The target is a phage tail assembly chaperone protein, or possibly one domain of it. Its binding site combines an exposed β-strand edge, the adjoining face of the sheet and a neighboring helical surface.

Target sequence: MPIAYTWQFDSLDVFPTYQTVTDAVESMHWRLTADDGLGHQAQAYGEQKTGPIDVNDFIPYDDLTLADVQGWCETQMGPDLDAVKAVLVGQINEQISPTVVSLPPPW

Starting binder, a 92-residue minibinder: MQYGVVETPRGELFIFEAPPDPSFSDLVRILEEELPEDVFRALRESPNGFPGKGVFEFPDPEEALRYAERRSPRVRLSRRFRRALRRARRRR

The two are predicted to dock like this:
Amino acid sequence: MPIAYTWQFDSLDVFPTYQTVTDAVESMHWRLTADDGLGHQAQAYGEQKTGPIDVNDFIPYDDLTLADVQGWCETQMGPDLDAVKAVLVGQINEQISPTVVSLPPPW
Amino acid sequence: MQYGVVETPRGELFIFEAPPDPSFSDLVRILEEELPEDVFRALRESPNGFPGKGVFEFPDPEEALRYAERRSPRVRLSRRFRRALRRARRRR
């Protein structure tokens, strides 16, 4: 079964005033959950800065959607996103086939 | 509780104890208390955001430790994590 990835954003940090716009997102507090659909999950989280803010291509805060913020976050993470996903897959694989297991004493 | 692994600017892996999915302010407080000041400041000033490339969350302290040791010869443990690991090992 393919791994499903789910983004969540706990909060967004904004500049209340930035050049000509209000509440411009400066950073995104992200969480990414990997789920194999078979009972195994792994999660990572952090803060990702939005990078340069283009006031001429601006979405008012109240109009932002999850898809907008996710797109910004993924773009700004760049190759780091693939690295995060690889670690999450590795965590799920360890759950499926642990390299170390504990056994009770035989007595 | 959960166990987070973060990469420091020097390429060390640091393992700490935190509630699941901590708020950003709680994460800042936890890492400020547990990391050396120079390391914490470097993470705080990361151009990508705090803490650097993110925190990988583990439900089991042994799993967090195995992950970190496979990826780096330089692994540092918070005091709270060391305590949690000792507790987990006593129960086995």

At the start, a binder strand and the loop before it form backbone hydrogen bonds along target Gln43 to Lys49, while binder helices add side-chain contacts. Every structure here is a computed model of the complex, and every binding outcome is a prediction from such models, not a measurement. Each mutant is made from the running best, initially the starting binder.

Binder Phe58, on the pairing strand, rests against target Gln91. What is p.Phe58Tyr likely to do to binding?

Likely nothing: the prediction is about the same, and Phe58 stays. Tyrosine meets target Gln91 too, suggesting that the shared ring makes the contact and the hydroxyl adds little.

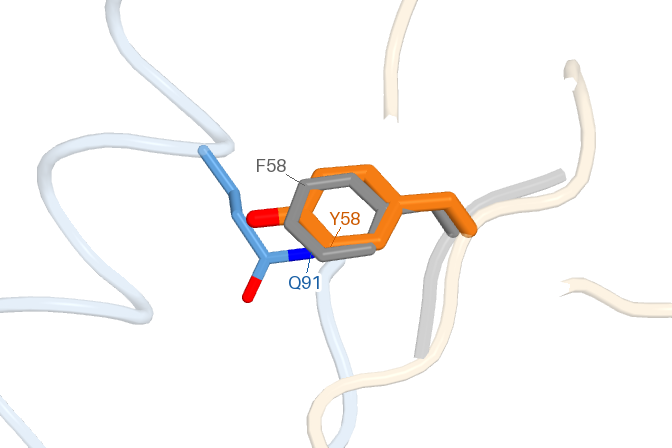
The p.Phe58Tyr site beside target Gln91, with the old side chain gray, the new one orange and target residues blue. Dashes in these pictures mark polar contacts in a single prediction; a bond that most other predictions lack is treated as absent in the text.

Binder Glu57 lies against target Tyr45, and its backbone hydrogen-bonds to target Gln43 and Gln91. Where does p.Glu57Ile land relative to the running best?

Far above it in predicted binding, so Ile57 is carried forward. Isoleucine keeps those contacts and adds packing against target Gln43. The backbone of binder Pro22 and Phe24 gains bonds to target Arg31, Tyr45 and Asp10, though some contacts elsewhere lapse. A nonpolar, β-branched side chain probably favors the strand conformation and is easier to bury than a charge.

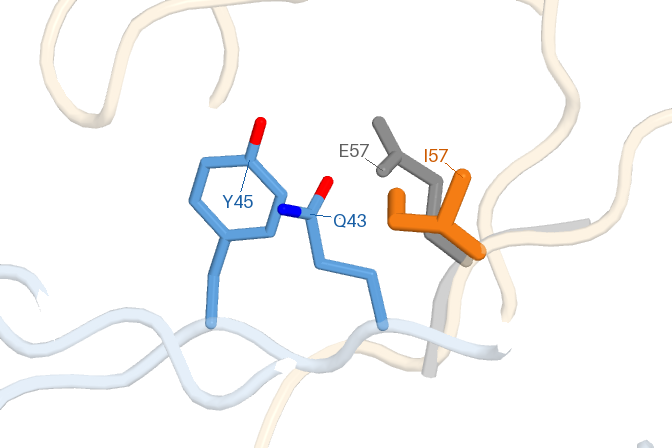
The p.Glu57Ile site with target Gln43 and Tyr45.

Binder Val55 pairs backbone to backbone with target Tyr45, while binder Arg80, in a helix, has no lasting target contact. How does binding shift, if at all, with p.Val55Ser/p.Arg80Asp?

It is predicted to shift sharply downward, and neither mutation is kept. The modeled binder has no reliable placement, so its contacts cannot be read. Serine may weaken the strand, or the charge reversal may disturb the fold.

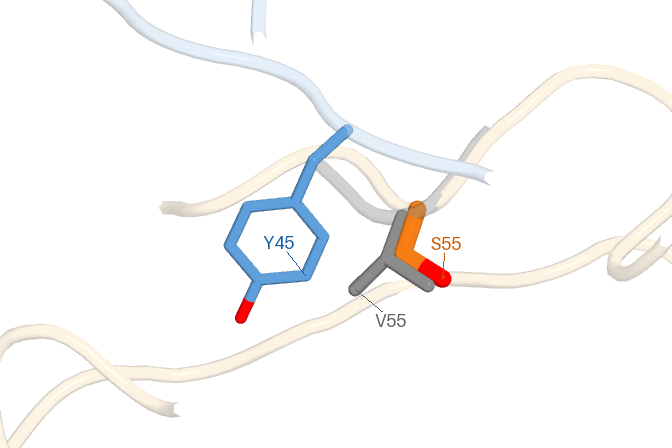
The p.Val55Ser site with target Tyr45.

Binder Ile57 sits against target Gln43 and Tyr45, and binder Glu63, in a helix, grazes target Gln91, Glu94 and Gln95. Does p.Ile57Gln/p.Glu63Phe show enhanced predicted affinity over the running best?

No, it is greatly diminished, and both mutations are dropped. Binder Gln57 hydrogen-bonds to target Gln43, and binder Phe63 settles onto the target helix, but binder Phe24 loses target Asp10. A polar residue at position 57 may undo the earlier gain, although Phe63 could also contribute.

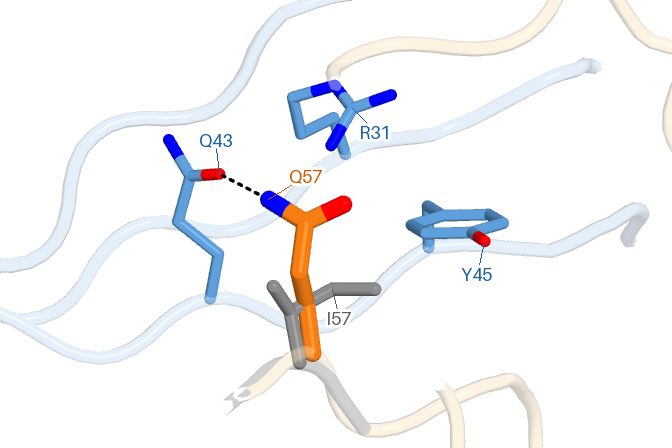
The p.Ile57Gln site with target Arg31, Gln43 and Tyr45.

Phe24, in the binder's first helix, covers target Asp10, His29, Gly46 and Glu47. What is p.Phe24Leu likely to do to binding?

The prediction is weaker binding, so Phe24 stays. Leucine still meets target His29 and Gly46 and picks up Tyr45, but stops packing against Asp10 and Glu47. A broad, flat ring probably spans this patch better.

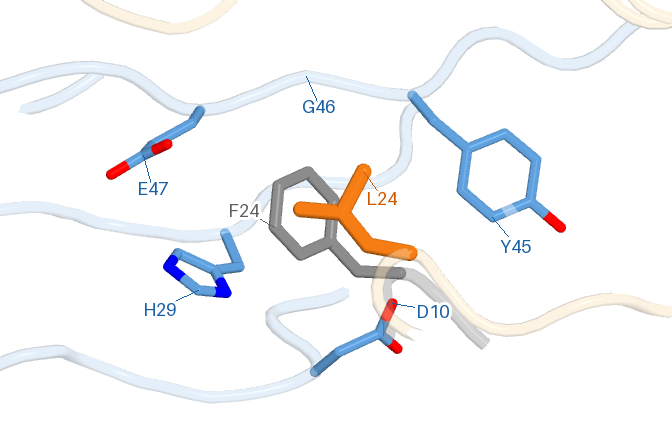
The p.Phe24Leu site with target Asp10, His29, Tyr45, Gly46 and Glu47.

Binder Phe56 reaches from the pairing strand to target Ala44, Val84, Val87 and Leu88. Where does p.Phe56Ile land relative to the running best?

Below it in predicted binding, and it is set aside. Isoleucine retains only target Val87, and new contacts from binder Lys53 to target Ala83 and Val87 do not compensate. The shorter side chain apparently underfills the hydrophobic space between the target's strand and helix.

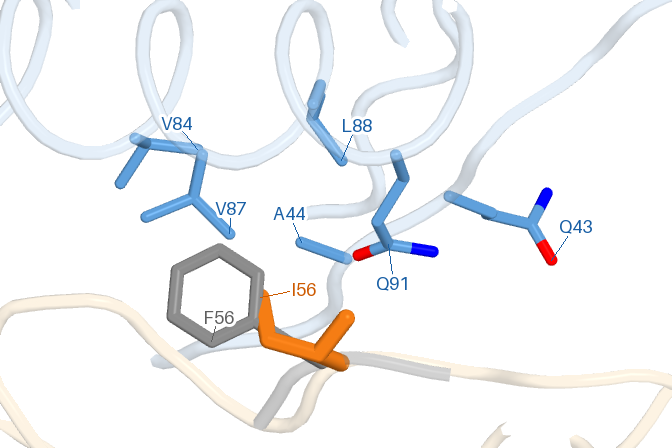
The p.Phe56Ile site with target Ala44, Val84, Val87 and Leu88.

Binder Gln2, in the first strand, makes no consistent target contact, and binder Gly54, in a loop, only brushes target Trp30 and Tyr45. Which way, if any, does binding move with p.Gln2Leu/p.Gly54Ala?

Upward, by the prediction, and both mutations join the running best. Binder Ala54 now rests on target Trp30, while binder Leu2 stays off the interface and binder Arg44 loses a salt bridge to target Glu47. The methyl group against the indole ring is the likelier cause, but neither mutation is tested alone.

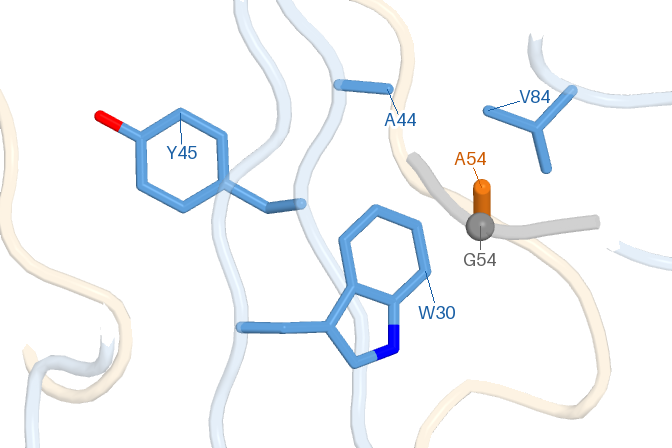
The p.Gly54Ala site with target Trp30, Ala44, Tyr45 and Val84.

Binder Pro22, in a loop, leans on target Tyr45, whose backbone pairs with binder Val55. Does p.Pro22Ser/p.Val55Phe enhance predicted affinity?

No, it diminishes it, and the running best stands. Binder Phe55 adds packing against target Tyr45, whereas binder Ser22 loses it and keeps only the backbone bonds. The salt bridge from binder Asp21 to target Arg31 also disappears. Proline's rigid ring may organize this loop, though the bulkier residue 55 could share the blame.

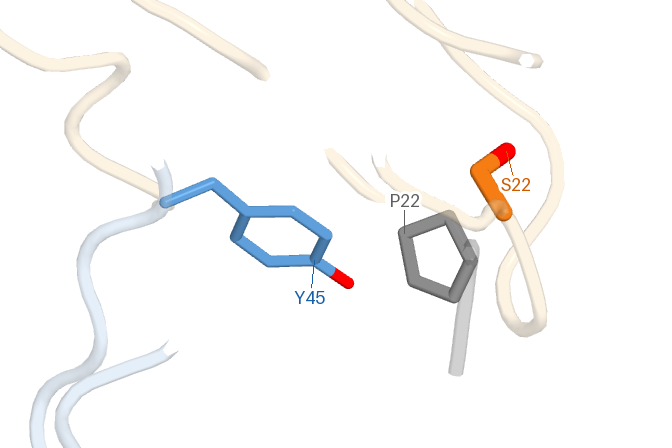
The p.Pro22Ser site with target Tyr45.

Binder Phe24 spans the patch around target His29, and binder Ala54 touches target Trp30. What is p.Phe24His/p.Ala54Ile likely to do to binding?

It is expected to weaken it greatly, so neither is retained. Binder His24 hydrogen-bonds to target His29 but covers less of the patch, and binder Ile54 reaches target Val84 as well as Trp30. Binder Asn48 and Phe50 lose their backbone pairing with target Lys49 and Glu47. Either a smaller, polar ring or extra bulk in the loop might unseat that pairing.

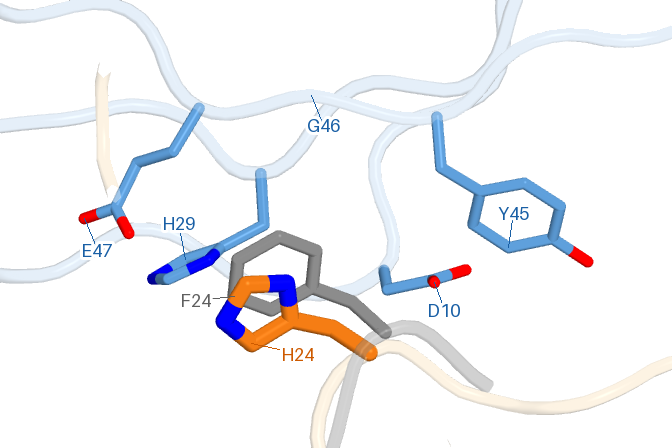
The p.Phe24His site with target Asp10, His29, Gly46 and Glu47.

Besides leaning on target Tyr45, binder Pro22 bonds through its backbone to target Arg31 and Tyr45. Where does p.Pro22Lys fall against the running best?

Far below it in predicted binding, so Pro22 remains. Lysine keeps only the bond to target Arg31, and binder Asp21 again loses its salt bridge. The loop probably needs proline's shape, and a positive charge near target Arg31 may add to the cost.

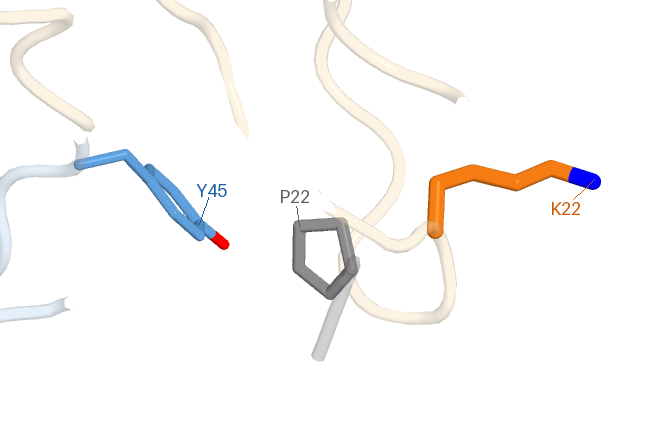
The p.Pro22Lys site with target Tyr45.

Binder Ser23, in the same loop, skims target Asp10, Arg31 and Tyr45, while binder Ile57 presses on target Gln43 and Tyr45. How does binding shift, if at all, with p.Ser23Thr/p.Ile57Val?

No real shift is predicted, and the running best is unchanged. Binder Thr23 remains peripheral, and binder Val57 preserves the packing, though not the backbone bond to target Gln91. This fits a preference for compact, β-branched hydrophobic residues at position 57.

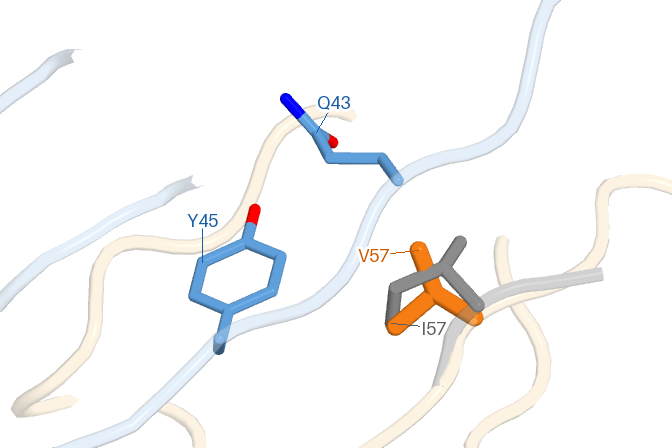
The p.Ile57Val site with target Gln43 and Tyr45.

Binder Ile57 lies across target Gln43 and Tyr45, and binder Arg70, in a helix, forms a salt bridge with target Glu94 and a hydrogen bond to target Thr99. Does p.Ile57Trp/p.Arg70Asn show enhanced predicted affinity?

No, it is much diminished, and both are discarded. Binder Trp57 keeps the same partners, but binder Asn70 has no stable contact. Binder Phe24 also loses its bond to target Asp10, and binder Leu27 leaves target Tyr45. Crowding by tryptophan and the missing salt bridge are both plausible causes.

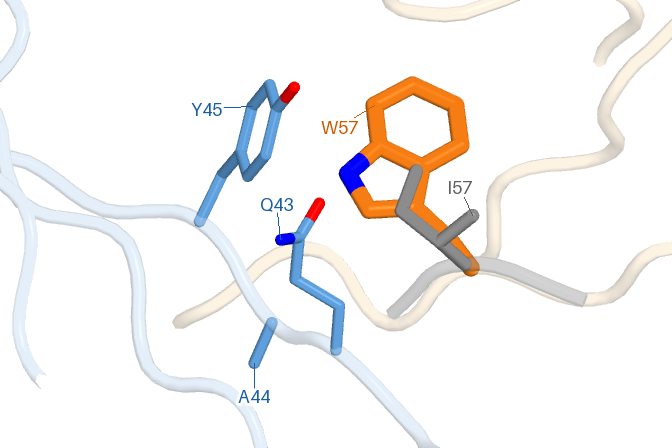
The p.Ile57Trp site with target Gln43, Ala44 and Tyr45.

The ring of binder Phe24 contacts target Asp10, His29, Gly46 and Glu47. What is p.Phe24Val likely to do to binding?

Likely diminish it, according to the model, so Phe24 is kept. Like leucine, valine touches target His29, Tyr45 and Gly46 but no longer packs against Asp10 or Glu47. Binder Arg44 and Phe50 gain contacts with target Glu47, yet these seem not to replace the ring's coverage.

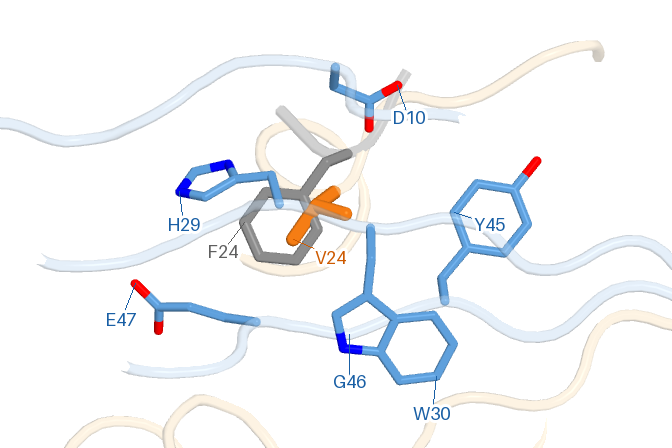
The p.Phe24Val site with target Asp10, His29, Tyr45, Gly46 and Glu47.

Binder Ser23 lightly touches target Asp10, Arg31 and Tyr45, and binder Ala54 sits on target Trp30. Where does p.Ser23Arg/p.Ala54Gly land relative to the running best?

Below it in predicted binding, and neither is adopted. Binder Arg23 bonds to the backbone of target Asp10, but binder Gly54 hardly reaches target Trp30, and binder Phe50 loses a bond to target Glu47. This supports a role for the alanine methyl, without excluding a cost from arginine.

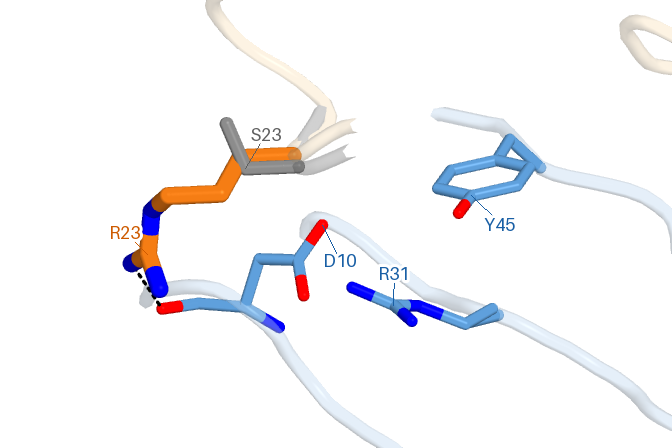
The p.Ser23Arg site with target Asp10, Arg31 and Tyr45.

Binder Ser23 lies at the interface's rim near target Arg31, and binder Ile57 contacts target Gln43 and Tyr45. Which way, if any, does binding move with p.Ser23Gln/p.Ile57Phe?

Steeply downward, in the prediction, so the running best holds. Binder Gln23 merely grazes target Arg31, and binder Phe57 stops packing against target Gln43. Binder Pro22 no longer leans on target Tyr45, and binder Phe24 loses target Asp10. As with tryptophan, a large ring at 57 may displace its neighbors, though its effect is not isolated.

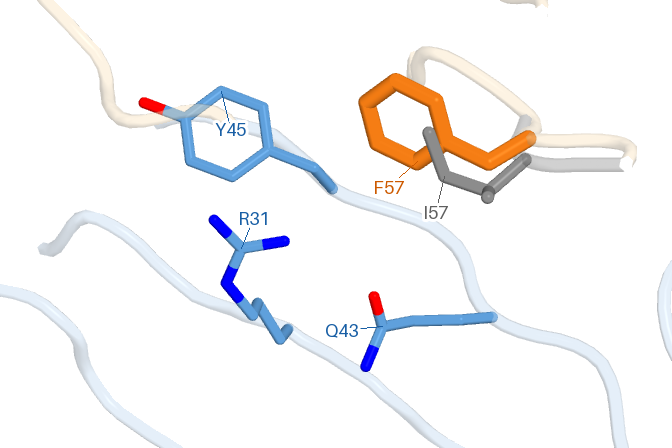
The p.Ile57Phe site with target Arg31, Gln43 and Tyr45.

Leu27, in the binder's first helix, lies against target Tyr45. Does p.Leu27Gln enhance predicted affinity over the running best?

No, it lowers it greatly, and Leu27 stays. Glutamine still touches target Tyr45, but binder Pro22 loses its hold on that residue, and binder Asp21 loses its salt bridge to target Arg31. A polar amide probably disrupts the nonpolar cluster around the tyrosine.

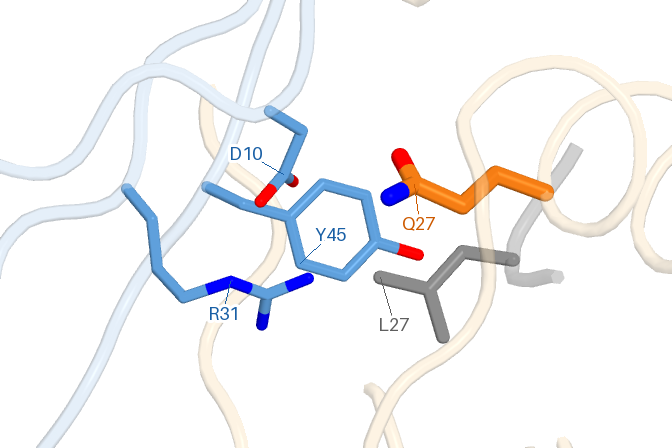
The p.Leu27Gln site with target Asp10, Arg31 and Tyr45.

Binder Phe56 nestles among target Ala44, Val84, Val87 and Leu88. What is p.Phe56Val likely to do to binding?

A large loss is predicted, so Phe56 remains. Valine reaches only target Val87, and binder Arg70 loses its bond to target Thr99. Together with the milder loss for isoleucine on an earlier running best, this suggests that the penalty grows as the side chain shrinks.

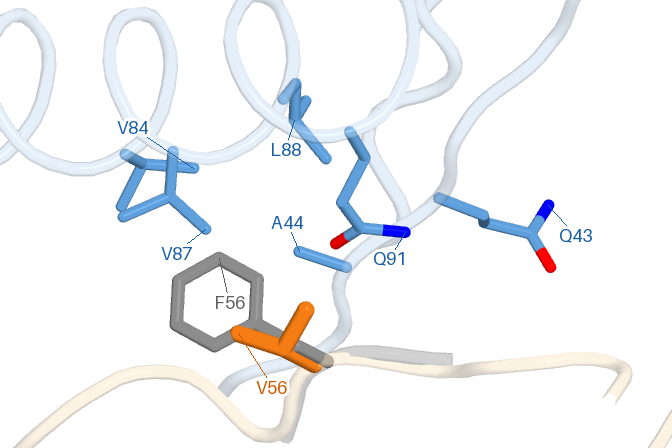
The p.Phe56Val site with target Ala44, Val84, Val87 and Leu88.

Binder Phe24 covers target Asp10 and the patch around His29, while binder Val55 pairs with the backbone of target Tyr45. Where does p.Phe24Leu/p.Val55Phe stand against the running best?

Far below it in predicted binding, and both are dropped. Binder Leu24 gives up packing against target Asp10, while binder Phe55 adds packing against target Tyr45. Leucine alone costs less on an earlier running best, so Phe55 probably adds a penalty despite its new contact.

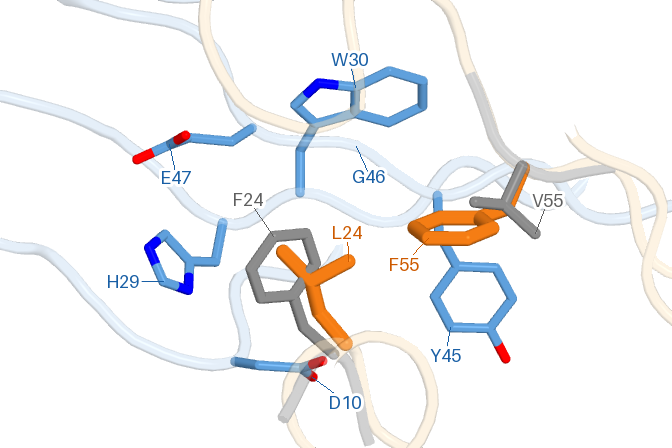
The p.Phe24Leu/p.Val55Phe sites with target Asp10, His29, Trp30, Tyr45, Gly46 and Glu47.

Binder Pro47, in a loop, brushes target Lys49, and binder Glu63 skims target Gln91, Glu94 and Gln95. How does binding shift, if at all, with p.Pro47Thr/p.Glu63Lys?

It is predicted to shift downward, and neither is kept. Binder Thr47 stays marginal, binder Lys63 finds no steady partner, and binder Ile57 loses its backbone bond to target Gln91. These small changes do not clearly explain the result.

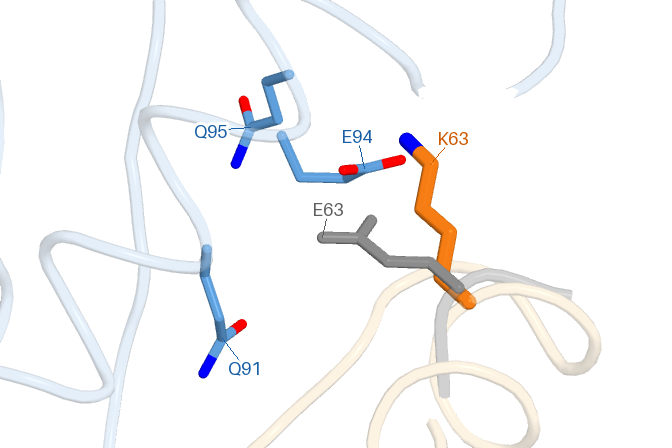
The p.Glu63Lys site with target Gln91, Glu94 and Gln95.

The overall best design is p.Gln2Leu/p.Gly54Ala/p.Glu57Ile, which has a confidently modeled interface and is predicted to bind far better than the starting binder.

Final sequence: MLYGVVETPRGELFIFEAPPDPSFSDLVRILEEELPEDVFRALRESPNGFPGKAVFIFPDPEEALRYAERRSPRVRLSRRFRRALRRARRRR

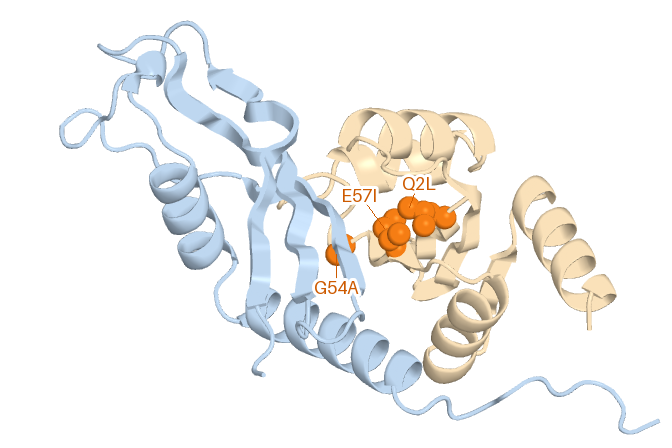
The whole final complex, with the target pale blue, the binder pale orange and the side chains that differ from the start as orange spheres.

The predictions favor a binder that pairs its backbone along target Gln43 to Lys49 and surrounds that pairing with well-fitted nonpolar side chains. They favor isoleucine or valine at binder position 57, with binder Pro22 and Leu27 completing the cluster around target Tyr45. Phenylalanine is preferred at binder position 24, over the sheet, and at 56, between strand and helix. Alanine at binder position 54 appears to suit target Trp30, and valine at 55 appears to suit the pairing strand, though both inferences rest on paired mutations. The best model also keeps salt bridges from binder Asp21 to target Arg31 and from binder Arg66 and Arg70 to target Glu94.

In the binder, the predictions disfavor smaller side chains at 24 or 56, a polar one at 27 and the replacement of Pro22. They also disfavor glutamate at 57 and, less certainly, glutamine there or large rings at 55 or 57. An added contact seldom helps in these models when it comes at the expense of the packing around target Tyr45.